# Tuning a minibinder against RimP

An isoleucine projects from a helix of the target, next to an exposed strand that runs through a glutamate and a pair of serines. This site belongs to ribosome maturation factor RimP from Treponema, and the binder is a 69-residue miniprotein.

Target sequence: MEFIQKKDIPYFSECEPLVEGLGFKLVDLNVLHKKDVWQVKAVIKSEKGVGIKDCTSVHRTLQPRIEALIGSQDVTMEVSSPGINRLVKRAVEFYAFVGEEAQIWDNSITDWRHGIIKEVNSEGLVLNSDNQDIQIPYQDIKKARCNL

Starting binder: DPDDVVEVEVEAERDGKRVTIAFIITRYDKDGNEVDKQDILSLYAADGDKMTDEDIAAIARQKVADFLQ

This is the structural model for those sequences.
Amino acid sequence: MEFIQKKDIPYFSECEPLVEGLGFKLVDLNVLHKKDVWQVKAVIKSEKGVGIKDCTSVHRTLQPRIEALIGSQDVTMEVSSPGINRLVKRAVEFYAFVGEEAQIWDNSITDWRHGIIKEVNSEGLVLNSDNQDIQIPYQDIKKARCNL
Amino acid sequence: DPDDVVEVEVEAERDGKRVTIAFIITRYDKDGNEVDKQDILSLYAADGDKMTDEDIAAIARQKVADFLQ
């Protein structure tokens, strides 16, 4: 799992309000420059679920903003729903799953923890498991599954 | 579950050098209930006019493989 601070993700703070204005949460925004093309992948969620029309609406809103921020029209862009039992790819994703169940492989115990994400911050997350709040720093999280 | 059925719907729209592809991937259990779904909208910018139907089919197969992980 990749550890990147939410504040350090390129263009996340610029795009998040646009996604939220359409009624969705921005789970992650990944911006890569490969082979002279910009590759942008946005994952969005909502409590009602995300369909292709929702992805289209978000894509239509984000594309011109991303092109302006990057300064290029050579942008391949993908907007998707997260999927069920999602294997978390980047730590920023946890912010979108506060209040929801998660499974965390915790290296400090060499085992899975199961609970509800209570809080996420720059150092890790708080998992409520069996009415106990457990602080798990990012360096102890080997892998995690959300959207259970 | 080995009895589950996976359906993929692919719809492409071309606009000059750009192609926009919608992928709708749905998994059903043996009783026909939807148990997982992923919707993906992808835009391919500079070389979309060079993508063949076979290129799109290959991308769809990769999306399905990733969905089933």
């Amino acid at each position: 799992m990749e550890f990147i601070q939410k504040k350090d993700i390129p263009y996340f703070s610029e795009c998040e309000p646009l996604v939220e204005g359409l009624g969705f949460k921005l789970v992650d925004l990944n911006v890569l420059h490969k082979k002279d093309v910009w590759q942008v992948k946005a994952v969005i969620k909502s409590e009602k679920g995300v369909g292709i029309k929702d992805c289209t609406s978000v894509h239509r809103t984000l594309q011109p903003r991303i092109e302006a921020l990057i300064g290029s029209q050579d942008v391949t862009m993908e907007v998707s729903s997260p999927g069920i039992n999602r294997l978390v790819k980047r730590a920023v994703e946890f912010y979108a799953f506060v209040g929801e169940e998660a499974q965390i492989w915790d290296n400090s115990i060499t085992d899975w923890r199961h609970g509800i994400i209570k809080e996420v911050n720059s150092e890790g997350l708080v998992l409520n498991s069996d009415n106990q709040d457990i602080q798990i720093p990012y360096q102890d999280i080997k892998k995690a599954r959300c959207n259970l | 579950d080995p009895d589950d059925v996976v359906e993929v719907e692919v719809e492409a729209e071309r606009d000059g050098k750009r192609v926009t592809i919608a992928f709708i991937i749905t998994r059903y259990d043996k009783d026909g209930n939807e148990v997982d779904k992923q919707d993906i909208l992808s835009l391919y910018a500079a070389d979309g006019d060079k993508m063949t139907d076979e290129d799109i089919a290959a991308i769809a197969r990769q999306k399905v493989a990733d969905f089933l992980q």

All structures here are computed, and every shift in binding is a prediction that no experiment has checked.

At the start, the binder's third strand pairs with the target's strand: binder residues 39, 41 and 43 form backbone hydrogen bonds with target Ser81, Val79 and Met77. Each mutant is made from the best design so far, the incumbent, and compared with it. Changes always refer to the binder.

## 1. Mutant E34L

Q: Which direction does binding move with E34L?

A: Sharply upward, by prediction, and this mutant becomes the incumbent. Neither Glu34 nor Leu34 holds a steady target contact from this binder loop, and binder Leu43 loses its packing against target Gln63. The contacts in this model do not explain the gain.

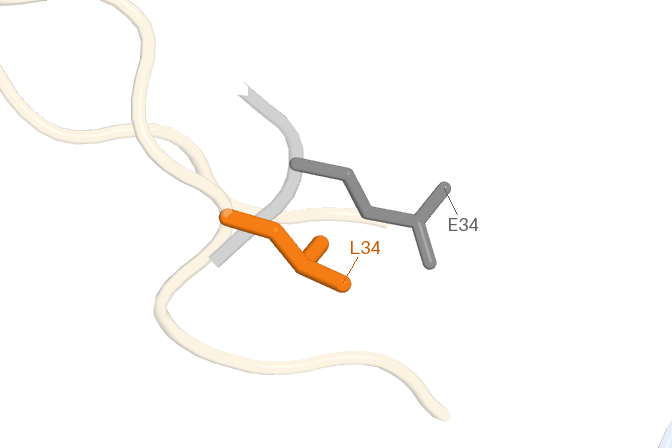
E34L is shown with the old side chain gray and the new one orange; target residues, blue in the close-ups, are too distant to appear here. Each close-up shows one of several predicted models, with close polar atoms joined by dashes; only those that persist from model to model count as bonds in the text.

## 2. Mutant A45S, Q69L

Q: Could A45S with Q69L weaken the interaction?

A: Yes, it is predicted to, so the incumbent stays. In the loop after the third strand, Ala45 rests on target Asp74 and Val75, whereas Ser45 hydrogen-bonds to the backbone of target Gln73 and Val75. At the binder's tail, Leu69 loses the faint contact Gln69 has with target Leu87 and Arg145. Binder Leu43 regains target Gln63. Nonpolar packing may suit position 45 better, but either change could be responsible.

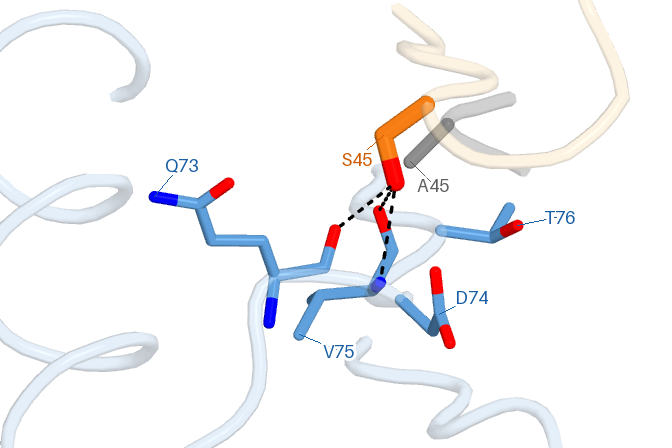
A45S is shown with target Gln73, Asp74, Val75 and Thr76.

## 3. Mutant D39A, L41Y

Q: Is D39A with L41Y predicted to improve on the incumbent?

A: Yes, and both changes are carried forward. Ala39 keeps Asp39's packing on target Gly51 and Ile52 and its backbone bonds to target Ser81. Tyr41 keeps Leu41's contacts with target Cys55, Thr56 and His59 and its pairing with target Val79, though it leaves Ile52. Binder Lys63 also comes near the like charge of target Lys41. Removing a charge beside an isoleucine and laying a ring against the helix are both plausible benefits, which this mutant cannot separate.

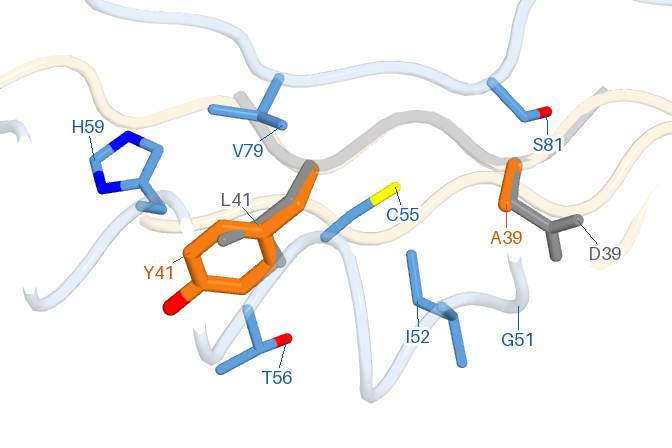
D39A and L41Y are shown with target Gly51, Ile52, Cys55, Thr56, His59, Val79 and Ser81.

## 4. Mutant T20I, A45P

Q: Would T20I with A45P be preferred for engaging the target?

A: No, the incumbent is expected to bind better and is kept. Position 20, on the binder's second strand, has no lasting target contact as threonine or isoleucine. Ala45 now touches only target Val75, while Pro45 also covers target Asp74 and Thr76. The wider contact leaves the decline unexplained.

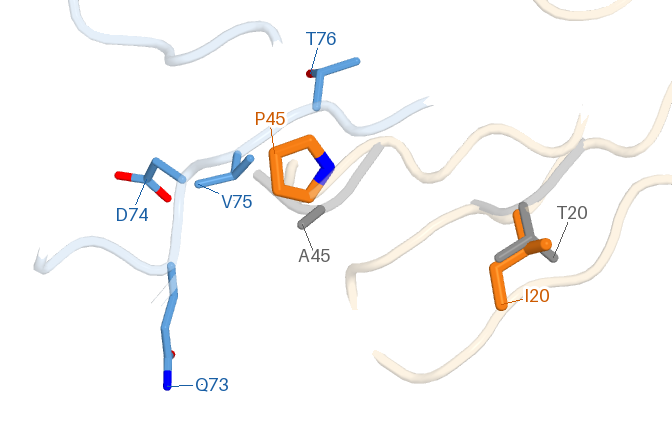
T20I and A45P are shown with target Gln73, Asp74, Val75 and Thr76.

## 5. Mutant A46S

Q: Where does predicted binding go with A46S?

A: It stays about flat, and the incumbent remains. Ala46 in the binder's loop leans on target Asp74, and Ser46 hydrogen-bonds to it instead. The new bond may simply replace one with water, for little net gain.

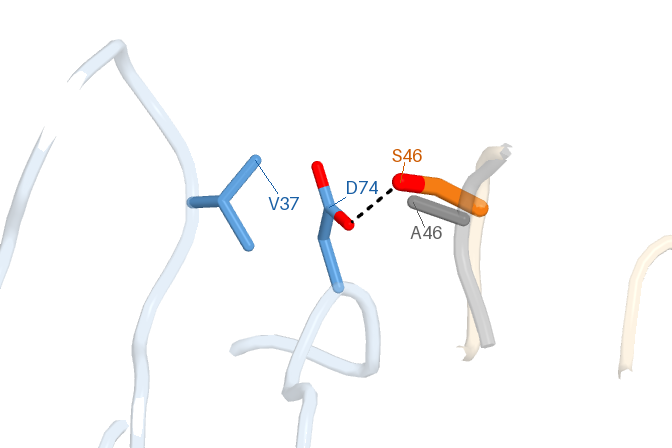
A46S is shown with target Val37 and Asp74.

## 6. Mutant V35L, A45P

Q: Could V35L with A45P weaken the interaction?

A: Unlikely; predicted binding is similar, so neither change is adopted. On the third strand, Val35 and Leu35 both just graze target Ile84. Pro45 again spreads over target Asp74, Val75 and Thr76, while binder Ser42 loses its hydrogen bond to target Glu78. Since proline is tolerated here, T20I becomes the likelier culprit in mutant 4.

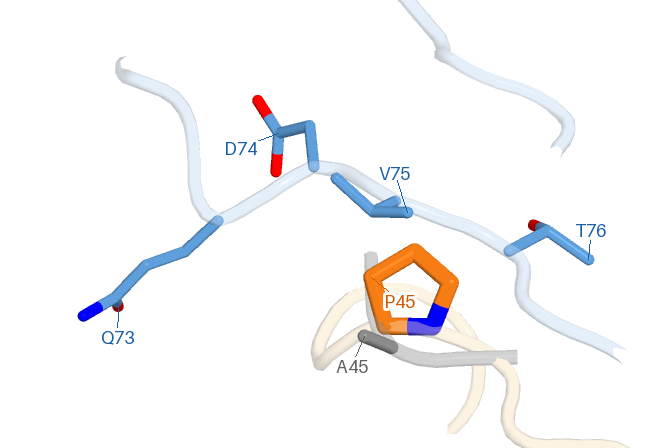
A45P is shown with target Gln73, Asp74, Val75 and Thr76.

## 7. Mutant T20I, S42A

Q: Is T20I with S42A an improvement in the predictions?

A: No, it is a large step backward and is dropped. Ile20 still makes no steady target contact. On the pairing strand, Ala42 touches target Glu78 but lacks the hydroxyl with which Ser42 bonds to it. Mutant 6 loses that bond without evident cost, however, and T20I is already suspect, so the blame cannot rest on S42A alone.

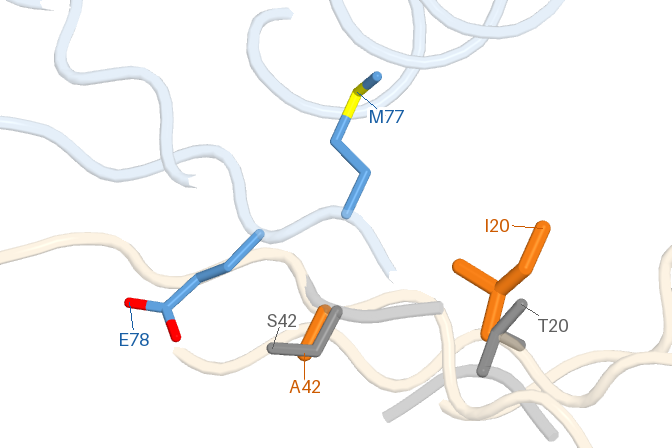
T20I and S42A are shown with target Met77 and Glu78.

## 8. Mutant I24N

Q: Would I24N be preferred over the incumbent?

A: No, the incumbent is predicted to bind far better. Ile24, on the second strand, packs against target Ile52. Asn24 still reaches it, but offers a polar amide to a hydrocarbon side chain, a likely reason for the loss. Binder Ala39, Asp36 and Tyr44 also lose their packing on target Ile52, Ile84 and Thr76, respectively. New contacts, including a hydrogen bond from binder Tyr41 to target His59, do not compensate.

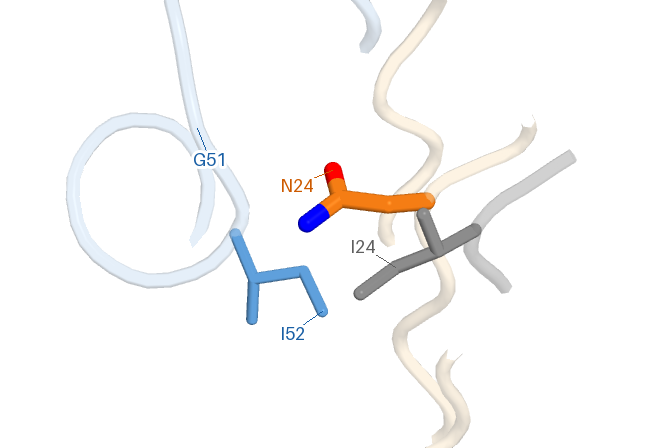
I24N is shown with target Gly51 and Ile52.

## 9. Mutant K37E, A39P

Q: Which way does binding move with K37E and A39P?

A: Steeply downward in the model, so both are discarded. Position 37 on the third strand only skims the target loop around Gly83, whichever charge it carries. Pro39 keeps a backbone bond to target Ser81 but loses Ala39's packing on target Gly51 and Ile52. The binder shifts, its Tyr41 leaving target His59 and its Asp15 forming a salt bridge with target Arg60. Proline lacks a backbone NH and may distort the paired strand, though the charge reversal could contribute.

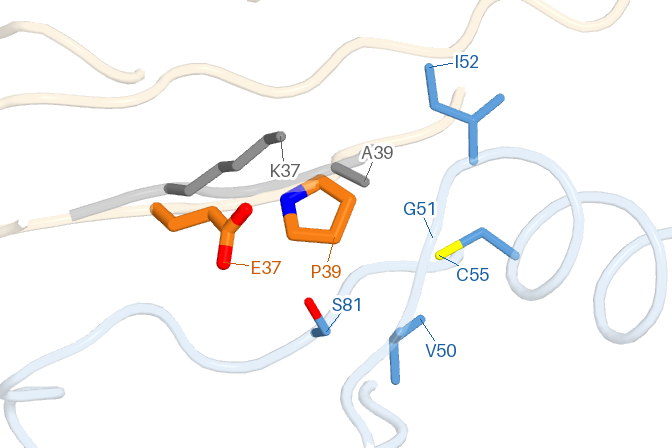
K37E and A39P are shown with target Val50, Gly51, Ile52, Cys55 and Ser81.

## 10. Mutant A45P, A46V

Q: Could A45P with A46V weaken the interaction?

A: Unlikely; the pair is predicted to strengthen it, giving a new incumbent. Pro45 extends the loop's contact from target Val75 to Asp74 and Thr76. Val46 gives up Ala46's contact with target Asp74, and the bond from binder Ser42 to target Glu78 disappears. Proline brings no gain with its earlier partners, so the benefit may come from valine or from the two shaping the loop together.

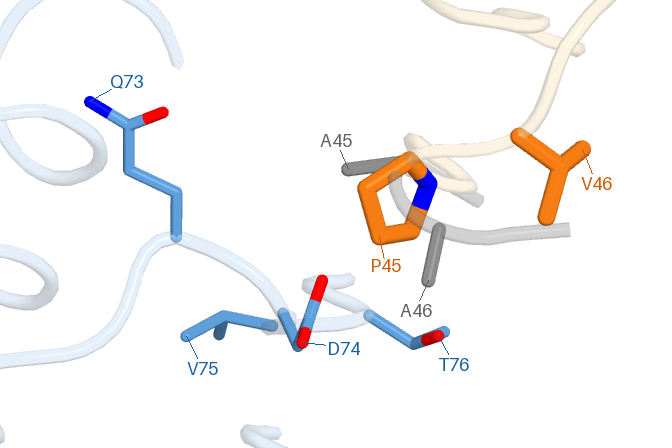
A45P and A46V are shown with target Gln73, Asp74, Val75 and Thr76.

## 11. Mutant A39F, K63L

Q: Is A39F with K63L expected to improve on the incumbent?

A: No, it is a major setback and is set aside. Phe39 keeps Ala39's contacts and adds target Val50, but binder Ile24 comes off target Ile52 and binder Leu34 off target Ile84, which it touches in the incumbent. On the binder's helix, Leu63 loses Lys63's salt bridge to target Glu78. Crowding, the lost charge pair or both could be at work.

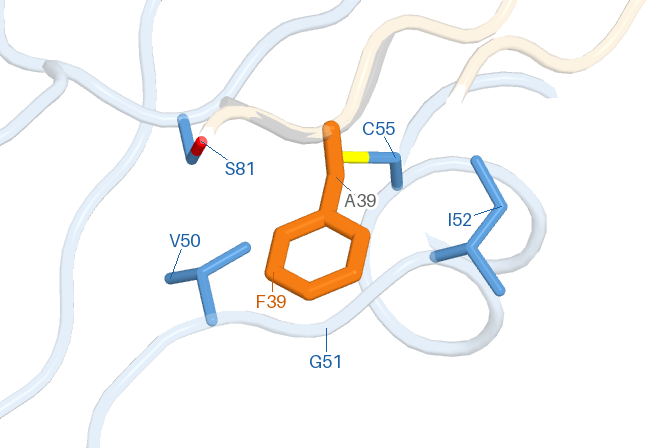
A39F is shown with target Val50, Gly51, Ile52, Cys55 and Ser81.

## 12. Mutant A22G

Q: Would A22G be the better choice for engaging the target?

A: No, the predictions strongly favor keeping the incumbent. Ala22, on the second strand, sets its methyl against target Ile52, which Gly22 hardly reaches. Binder Ala39 also loses that isoleucine, although binder Glu11 moves onto it. Glycine probably leaves a gap in the nonpolar patch and may loosen the strand.

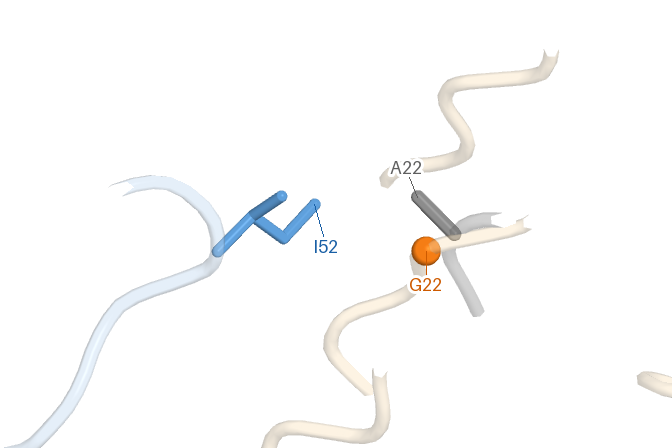
A22G is shown with target Ile52.

## 13. Mutant L34F, A39L

Q: Which direction does binding take with L34F and A39L?

A: A long way down, by prediction, and the incumbent holds. Phe34 lies on target Ile84 as Leu34 does. Leu39 keeps its backbone bonds and its contact with target Gly51, but both it and binder Ile24 lose target Ile52. Binder Asp36 trades its bond to the backbone of target Ile84 for a salt bridge with target Arg145. As in mutant 11, bulk at 39 seems to disturb the fit around Ile52, though again a second change is present.

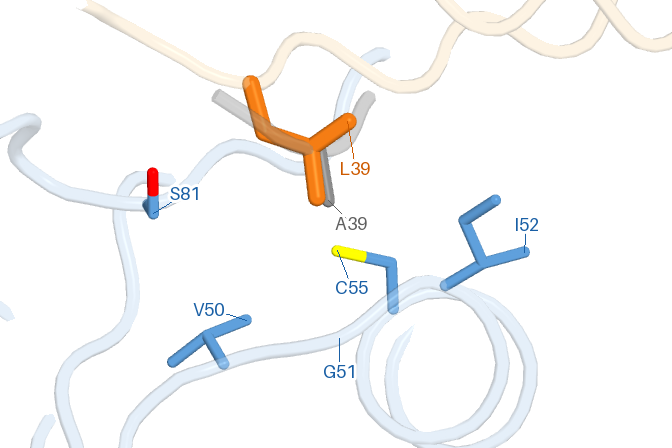
A39L is shown with target Val50, Gly51, Ile52, Cys55 and Ser81.

## 14. Mutant V35L, G48A

Q: Could V35L with G48A weaken the interaction?

A: Unlikely; computed binding hardly moves, and the incumbent stays. Leu35 brushes target Ile84 as lightly as Val35 does, and loop position 48 has no steady target contact as glycine or alanine. Both seem too peripheral for these modest changes to matter.

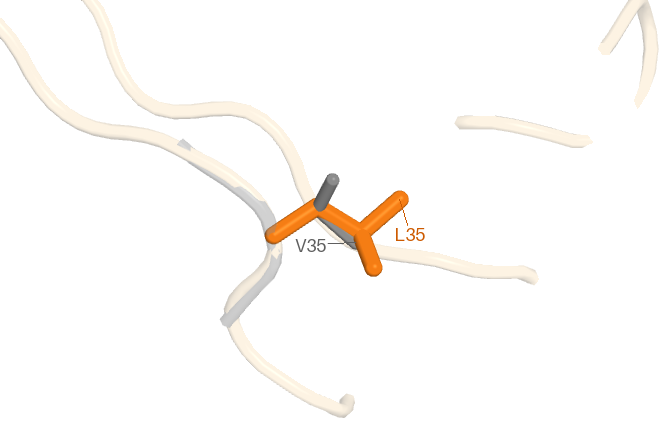
V35L is shown with no target residue near enough to draw.

## 15. Mutant Q38M, K63Y

Q: Is Q38M with K63Y a predicted improvement?

A: No, it falls far behind and is not kept. On the third strand, Gln38 hydrogen-bonds to the backbone of target Ser81, while Met38 only grazes target Ser81 and Gly83. Tyr63 packs on and hydrogen-bonds to target Glu78, but cannot supply Lys63's salt bridge. Binder Leu34 also leaves target Ile84. Either lost polar interaction could matter, and both replacements of Lys63 accompany large declines.

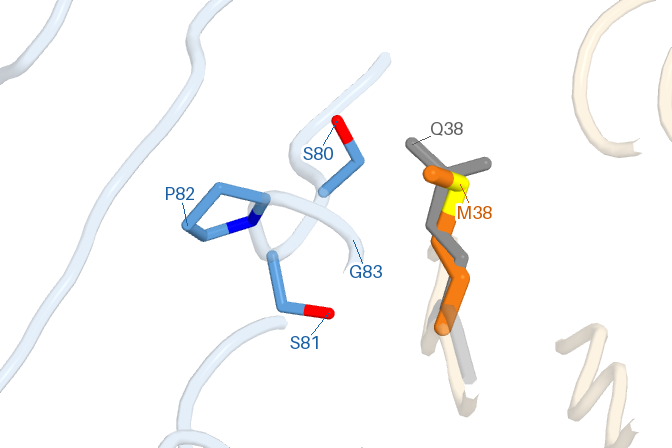
Q38M is shown with target Ser80, Ser81, Pro82 and Gly83.

## 16. Mutant S42D

Q: Would S42D be preferred over the incumbent?

A: No, its predicted binding is much weaker, so it is dropped. In the incumbent, Ser42 only lightly touches target His59, Met77 and Glu78. Asp42 puts a negative charge beside that glutamate, and repulsion is the likely cost. Binder Ala39 also loses target Gly51 and Ile52, and binder Ile40 loses target Ser80.

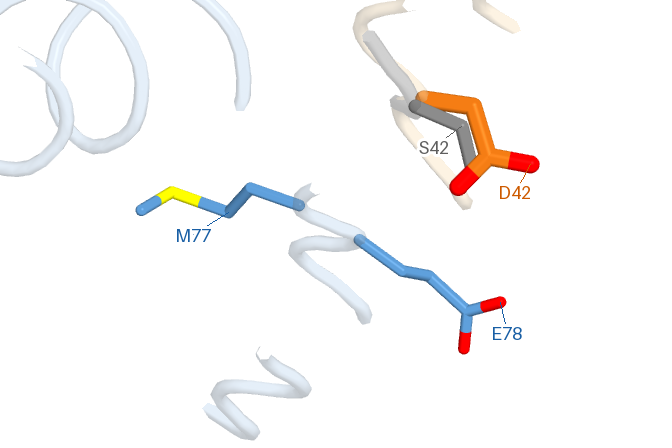
S42D is shown with target Met77 and Glu78.

## The overall best design

Mutant 10 is the best design, carrying E34L, D39A, L41Y, A45P and A46V. It is predicted to bind far better than the start, with a confidently modelled interface.

Final binder: DPDDVVEVEVEAERDGKRVTIAFIITRYDKDGNLVDKQAIYSLYPVDGDKMTDEDIAAIARQKVADFLQ

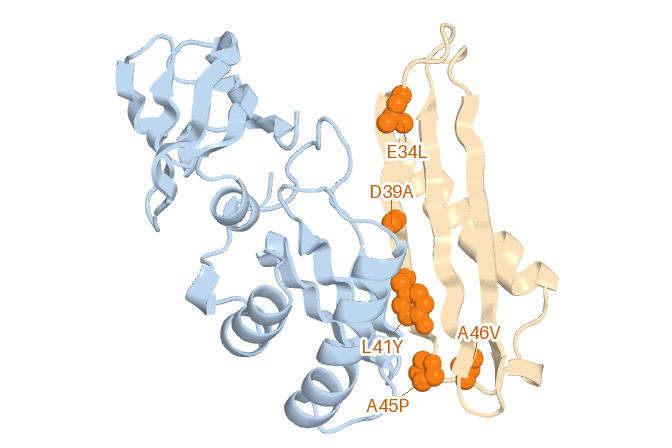
The final complex is shown with the target pale blue, the binder pale orange and the side chains that differ from the start as orange spheres.

## What this target wants

The predictions favor a binder strand paired through positions 39, 41 and 43 with target Ser81, Val79 and Met77. Around target Ile52, they favor a snug nonpolar patch of binder Ala22, Ile24 and a small Ala39. Binder Tyr41 lies against the target helix at Cys55, Thr56 and His59.

At one end of the strand, the favored design has binder Leu34 on target Ile84, with binder Asp36 and Gln38 bonding to the target backbone. At the other, binder Pro45 covers target Asp74 to Thr76 and improves the prediction when paired with Val46. Facing target Glu78, the models favor a positive binder Lys63 and a neutral Ser42.

The clearest changes to avoid, each tested alone, are glycine at 22, asparagine at 24 and aspartate at 42. The predictions also disfavor proline or bulk at 39, isoleucine at 20, and replacing Gln38 or Lys63, though that evidence comes only from paired changes.